# Variants of a helical minibinder against an M15 family peptidase

An arginine on a surface loop, set between an aspartate and an alanine, marked the site on this M15 family peptidase from Hyphomicrobiales. Variants of a 90-residue minibinder were compared one at a time with the working design, the best up to that point. All structures and binding effects were computational predictions, and none was measured in an experiment.

Target sequence: MTDYANGGLRQYLAAITDRKFCEGVKYSDQQLRADRAGAHPDVIEFGRLLVKRMRRLNVPMYEHCMWRTMADQQAAYVLGNSKAKPGQSPHNFGCAVDVIHGVRGWQLSAAQWSIVGHVGKELAAQRGFKMIWGGDWKFYDPAHWELTEWRAKKIERIG

Starting binder sequence: MGKKNYSKKARANMRIKLKFLKKNYVEDIEDKPKIKAEIRRVKARLKSSSGSSSSELKELLKYLKEEYENVDAEQKWVKKQILKVKEKLA

Here is the predicted structure of the unmutated complex.
Amino acid sequence: MTDYANGGLRQYLAAITDRKFCEGVKYSDQQLRADRAGAHPDVIEFGRLLVKRMRRLNVPMYEHCMWRTMADQQAAYVLGNSKAKPGQSPHNFGCAVDVIHGVRGWQLSAAQWSIVGHVGKELAAQRGFKMIWGGDWKFYDPAHWELTEWRAKKIERIG
Amino acid sequence: MGKKNYSKKARANMRIKLKFLKKNYVEDIEDKPKIKAEIRRVKARLKSSSGSSSSELKELLKYLKEEYENVDAEQKWVKKQILKVKEKLA
């Protein structure tokens, strides 16, 4: 019984591996997607290490978003793509990162997302990062990782 | 061939990627002997084990060998990416 429960996640891992895509040009370009410059150093390092650990499992995760400008936040709010107004998202202050699958985007099952969540939580504990995973929220946001108490850790960005 | 005309923003992103790749490469080099050392420890424990302990140790050994192979593959891939980015920045 316990062996079956522990082994169940392995089949979900296999379904999201893609060794060929991890070696391809599109995945290499995806590594440049997120705007990282000047973000909180723990968010930068957490995002790098999470993507690296997933890639070692042949799961082509990448950082989709780190900084989001106030203008981009306003546009997302108006379009209904975010519930946060400008200045109400940790992405506006270099305190969050979204990590998604290079082939499937956001289209992972809850079980598959829990693998990413588990890896990220182990990483945070091992390295002493104070991170919150959006996959634990009532308003489920499994791509999202943010600093605990990010409002006290805001980095202001010009432009 | 000559140097390509990349924008300031494109070159800055390439430098960030290069920094990430170099950190990843160093970490892969450091991790391989740690995994090998754990493989040696598990092999030693396996010699003195029996029953269900032996089965659990064999499964752990299989996992560690797979982890080693995956880190080795990443190290090789990262090295290739470092060279490609350096060529673009040259």

## Glutamates on the two binder helices

E27Q/E74S removed a negative charge from each binder helix. The starting design had no reliable placement on the target, so neither glutamate had known partners. The pair was computed to be unfavorable and was dropped. It too lacked a dependable pose, leaving no contacts to explain the result.

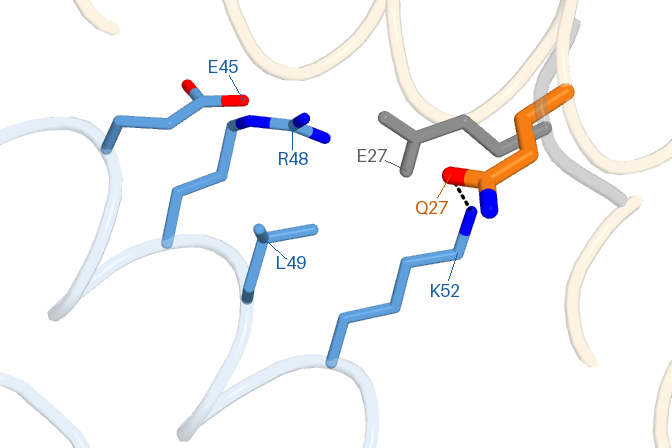
E27Q is shown near target Glu45, Arg48 and Lys52, with the old side chain gray, the new one orange and target residues blue. These views use one predicted model apiece and draw its polar contacts as dashes; only those that persist from model to model count as bonds in the text.

E59D shortened a glutamate on helix 2, again with no established contacts. The modelled interaction stayed about the same, the placement remained uncertain, and Glu59 was retained.

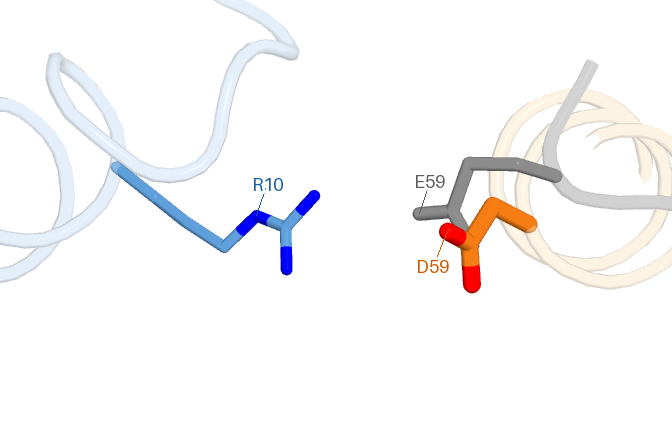
E59D is shown with target Arg10.

A73R/E74H replaced two neighbors on helix 2 whose partners were likewise unknown. The variant was predicted to strengthen binding and became the working design. It had a well-defined pose, with binder His74 against target Lys52, Arg55 and Arg56, and binder Arg73 against target Arg19 despite their like charges. Removing an acid beside a basic patch is not an obvious gain, and neither change could be credited alone.

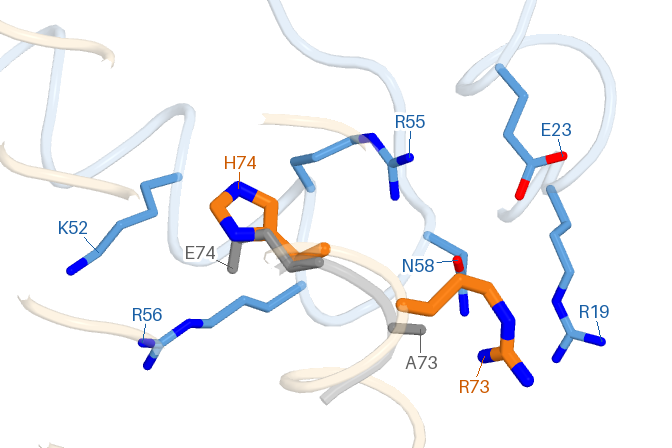
A73R and E74H are shown with target Arg19, Lys52, Arg55 and Arg56.

## The target's basic helix and its surroundings

K17R/N24L altered two contacts on helix 1. Binder Lys17 had hydrogen-bonded to target Gln31 and touched Leu32, close to the positive Arg36. Binder Asn24 had hydrogen-bonded to target Arg48 and rested against Lys52. The modelled interaction got much weaker, and the variant, which had no clear pose, was set aside. A bulkier cation and a lost hydrogen bond were both plausible causes.

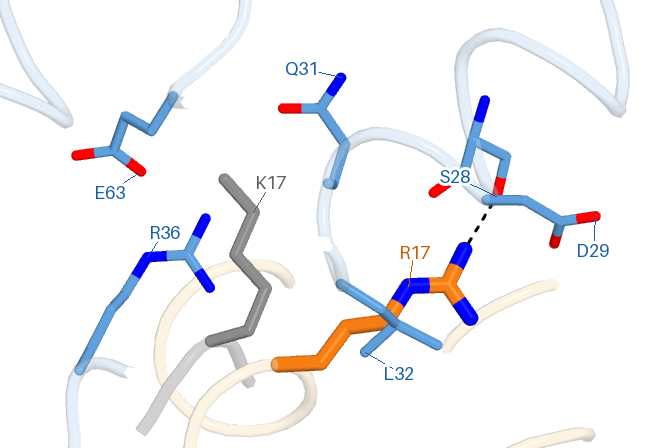
K17R is shown with target Gln31, Leu32 and Arg36.

N24H changed only the asparagine that met target Arg48 and Lys52. It was far inferior by the score, and the binder could no longer be placed reliably. Together with the leucine variant, this suggested that a small amide suited the spot better than a ring or a hydrocarbon. Asn24 stayed.

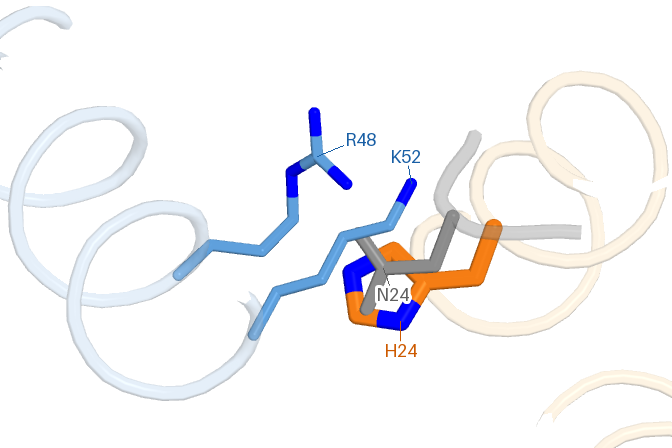
N24H is shown with target Arg48 and Lys52.

N70Q lengthened a helix 2 residue that had leaned on target Arg56. The change was predicted to weaken binding and was not kept. Gln70 met target Arg55 instead, and the binder shifted. Its Asp31 and Glu59 gained salt bridges to target Lys52 and Arg10, while its Lys9 and Asn13 lost their bonds to target Asp35. The new pairs apparently did not repay that loss.

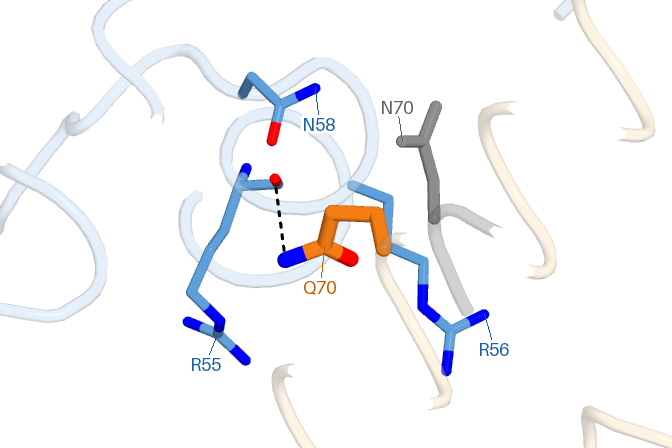
N70Q is shown with target Arg55, Arg56 and Asn58.

K23Y put an aromatic ring in place of a helix 1 lysine that had formed a salt bridge with target Glu45 and lain along Arg48. This was computed to be strongly unfavorable. No trustworthy pose remained, probably because tyrosine could not supply the charge pair.

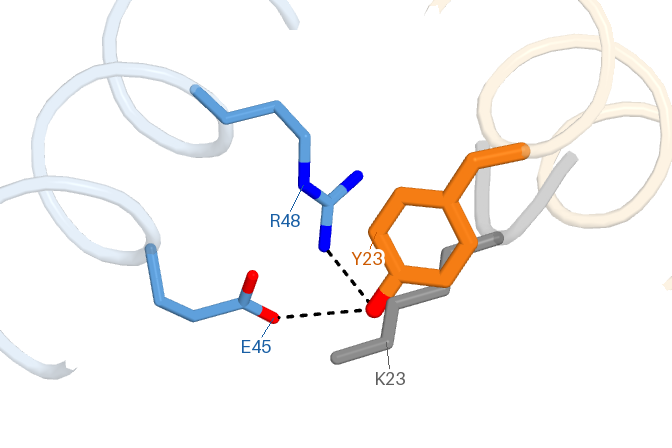
K23Y is shown with target Glu45 and Arg48.

E27L/R73M made two charged residues hydrophobic. Binder Glu27 had formed salt bridges with target Arg48 and Lys52, and binder Arg73 had touched target Arg19. The modelled interaction became far weaker and its geometry uncertain. Losing the salt bridges seemed the likelier cause, although the changes were not separated.

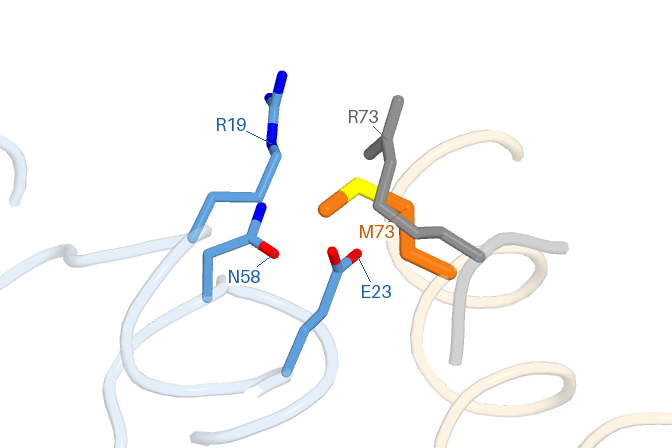
R73M is shown with target Arg19, Glu23 and Asn58, with the variant laid onto the earlier design's pose.

N70D introduced an acid where the binder's asparagine had touched target Arg56. The variant was inferior by the score. Asp70 still touched Arg56 but made no salt bridge. Binder Asp28 gained one with target Lys52, while binder Asn13 stopped packing against target Asp35 and binder Lys17 lost its hydrogen bond to target Gln31. Those distant losses may have outweighed the gain, and Asn70 stayed.

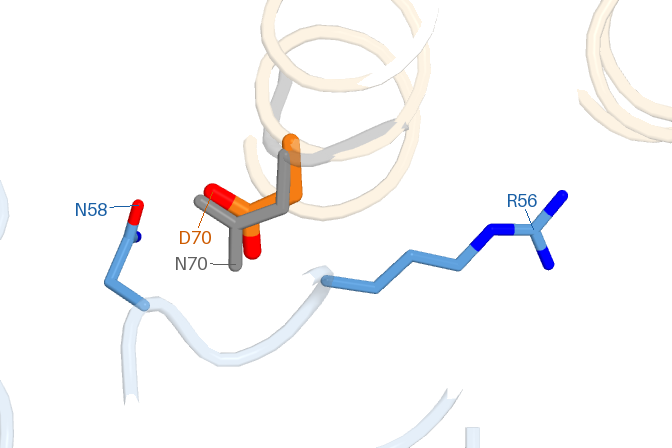
N70D is shown with target Arg56 and Asn58.

## Around target Gln31 and the adjoining loop

K17D reversed the charge of the lysine that contacted target Gln31 and Leu32 near Arg36. It was predicted to weaken binding greatly, and the pose became unreliable. Since arginine had also appeared in a poor variant, simple attraction to Arg36 did not seem to govern this position. Target Glu63, also nearby, may have repelled an acid.

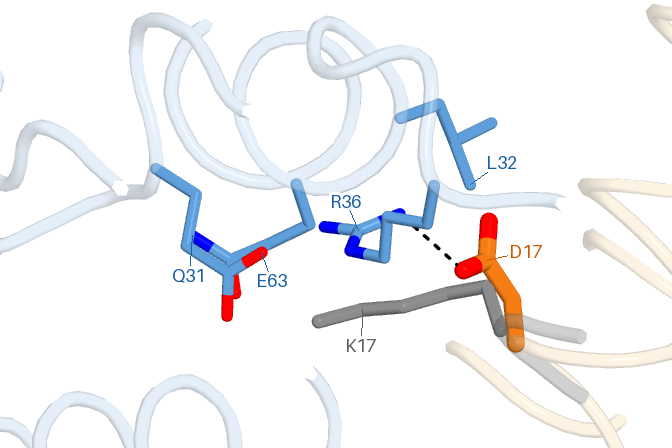
K17D is shown with target Gln31, Leu32, Arg36 and Glu63.

N70T/Q81S replaced the helix 2 asparagine beside target Arg56 and a glutamine that had hydrogen-bonded to target Ser28. The pair was computed to be highly unfavorable and gave no settled placement. Serine may have been too short to reach, and branched threonine often suits helices poorly, but their shares were unknown.

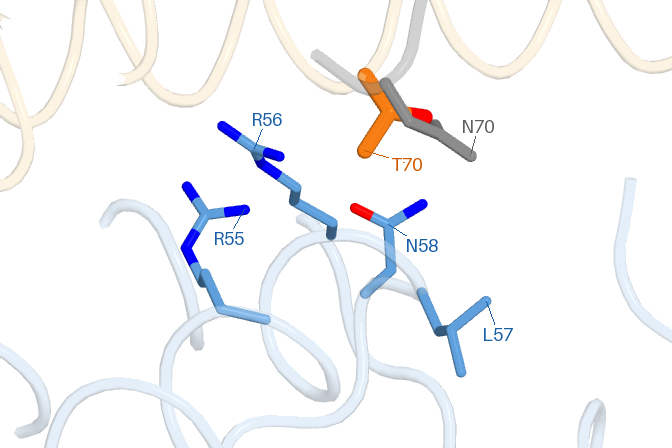
N70T is shown with target Arg55, Arg56 and Asn58.

W77F reduced a large ring on helix 2. The tryptophan had hydrogen-bonded to the backbone of target Cys22 and nestled against Glu23, Tyr27, Gln31 and Arg55. Predicted binding was essentially unchanged, so Trp77 stayed. Phe77 met target Glu23, Gly24 and Ser28 in a different pose, so the tie did not show that the rings were interchangeable in one site.

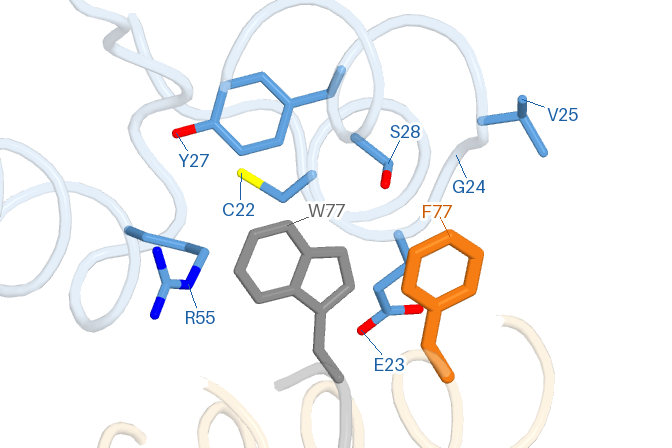
W77F is shown with target Cys22, Glu23, Tyr27, Ser28 and Arg55.

I16Y enlarged a helix 1 residue that had rested on target Arg36 and Ala37. The modelled interaction got weaker, with no dependable pose. The loop may have left too little room for tyrosine.

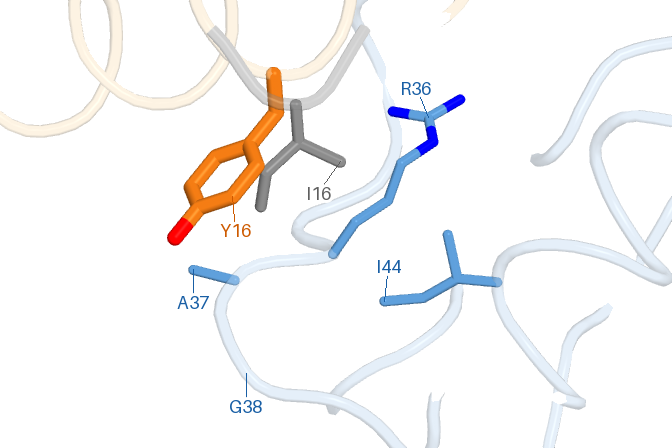
I16Y is shown with target Arg36, Ala37, Gly38 and Ile44.

M14E put a charge where the binder's methionine had only grazed target Leu32. By the score it was inferior, and its placement was unresolved. So light a contact explained little, though a carboxylate beside leucine may have been costly.

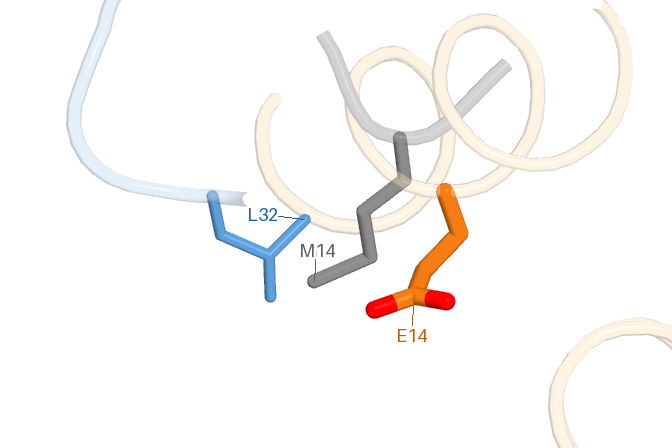
M14E is shown with target Leu32.

## Binder helix 1 across target Arg36 and Arg48

K23D reversed the charge of the lysine paired with target Glu45. Binding was predicted to weaken sharply, and no clear pose emerged. Aspartate would have faced another acid, and both replacements at this position pointed to a need for the salt bridge.

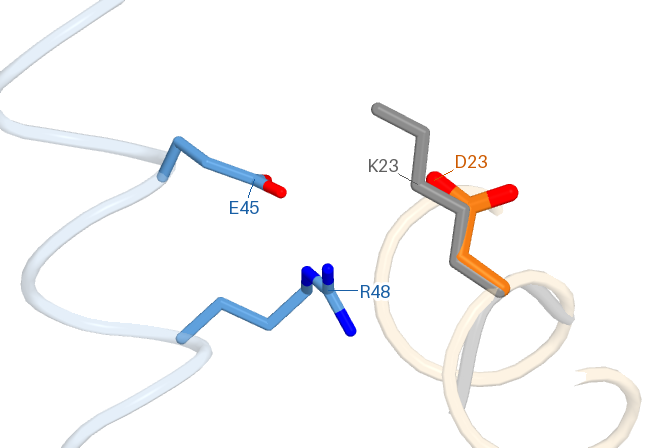
K23D is shown with target Glu45 and Arg48, with the variant superimposed on the earlier design's pose.

K17S put a small, neutral residue in place of the lysine that bonded to target Gln31 and approached Arg36. The modelled interaction got much stronger, and the change entered the working design. Ser17 only brushed target Gln31 and Leu32. Binder Phe20 gained contact with target Arg36, while binder Asn24 stopped packing against target Arg48. Serine probably relieved crowding and repulsion, which arginine would have preserved, without bringing in aspartate's charge.

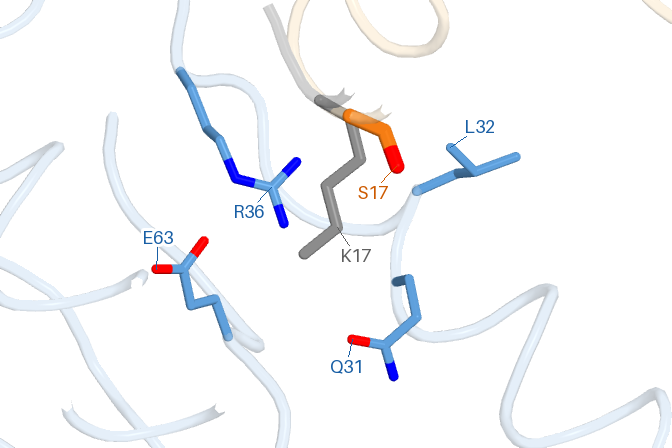
K17S is shown with target Gln31, Leu32, Arg36 and Glu63.

N13S/E27Q shortened the asparagine touching target Asp35 and neutralized the glutamate that bridged target Arg48 and Lys52 near Glu45. The variant was far inferior by the score and was discarded. It could not be placed with confidence. Every variant that removed Glu27 had fared poorly, which suggested that its charge mattered, but each carried a second change.

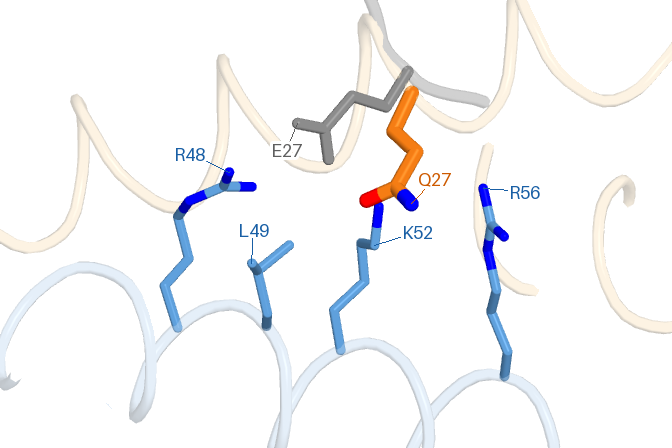
E27Q is shown with target Arg48, Lys52 and Arg56, with the variant laid onto the earlier design's pose.

F20E exchanged a ring lying against target Arg36, Ile44 and Arg48 for an acid. It was computed to be strongly favorable and was carried forward. Glu20 formed a salt bridge with target Arg36 and still touched Arg48, apparently outweighing its closeness to target Glu63. Binder Asn24 regained its packing against target Arg48, and binder Arg73 and His74 gained hydrogen bonds to target Asn58 and Arg55. In exchange, binder Ile16 lost contact with target Arg36, and binder Lys88 lost a salt bridge to target Asp29.

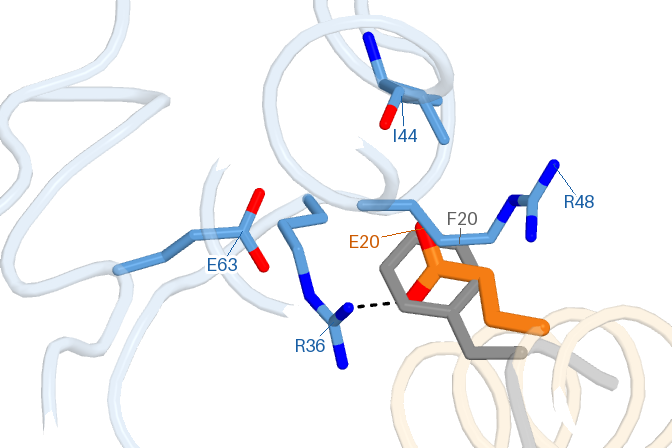
F20E is shown with target Arg36, Ile44, Arg48 and Glu63.

## The whole interface

The best design carried K17S/F20E/A73R/E74H. It was far superior to the start by the score, and its interface was predicted with confidence.

Final binder sequence: MGKKNYSKKARANMRISLKELKKNYVEDIEDKPKIKAEIRRVKARLKSSSGSSSSELKELLKYLKEEYENVDRHQKWVKKQILKVKEKLA

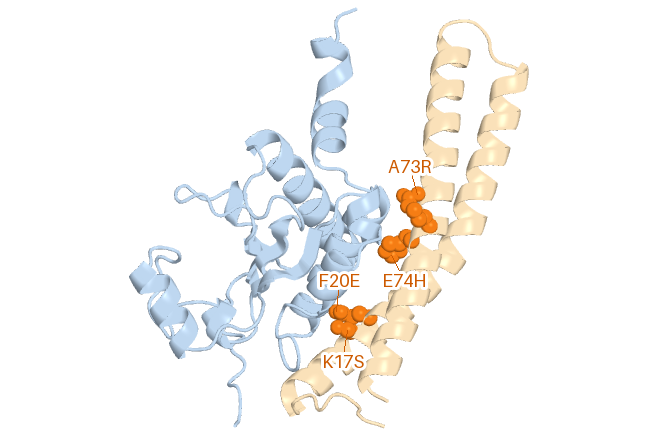
The final complex is shown with the target pale blue, the binder pale orange and the side chains that differ from the start as orange spheres.

The predictions favored a polar binder whose charges matched the target locally. On helix 1, that meant Glu20 for target Arg36, Lys23 for target Glu45, and Asn24 and probably Glu27 for target Arg48 and Lys52. Binder Lys9 and Asn13 held target Asp35. Position 17 did best small and neutral, while hydrophobic Ile16 and Met14 were preferred to tyrosine and glutamate, respectively.

On helix 2, the predictions favored Asn70 beside target Arg56 and Asn58, along with the Arg73 and His74 pair. Either aromatic ring served at position 77, and Gln81 reached target Ser28. The main things to avoid were a charge at position 17, loss of the cation at 23, bulkier residues at 16, 24 or 70, and the assumption that any acid placed near a target arginine would help.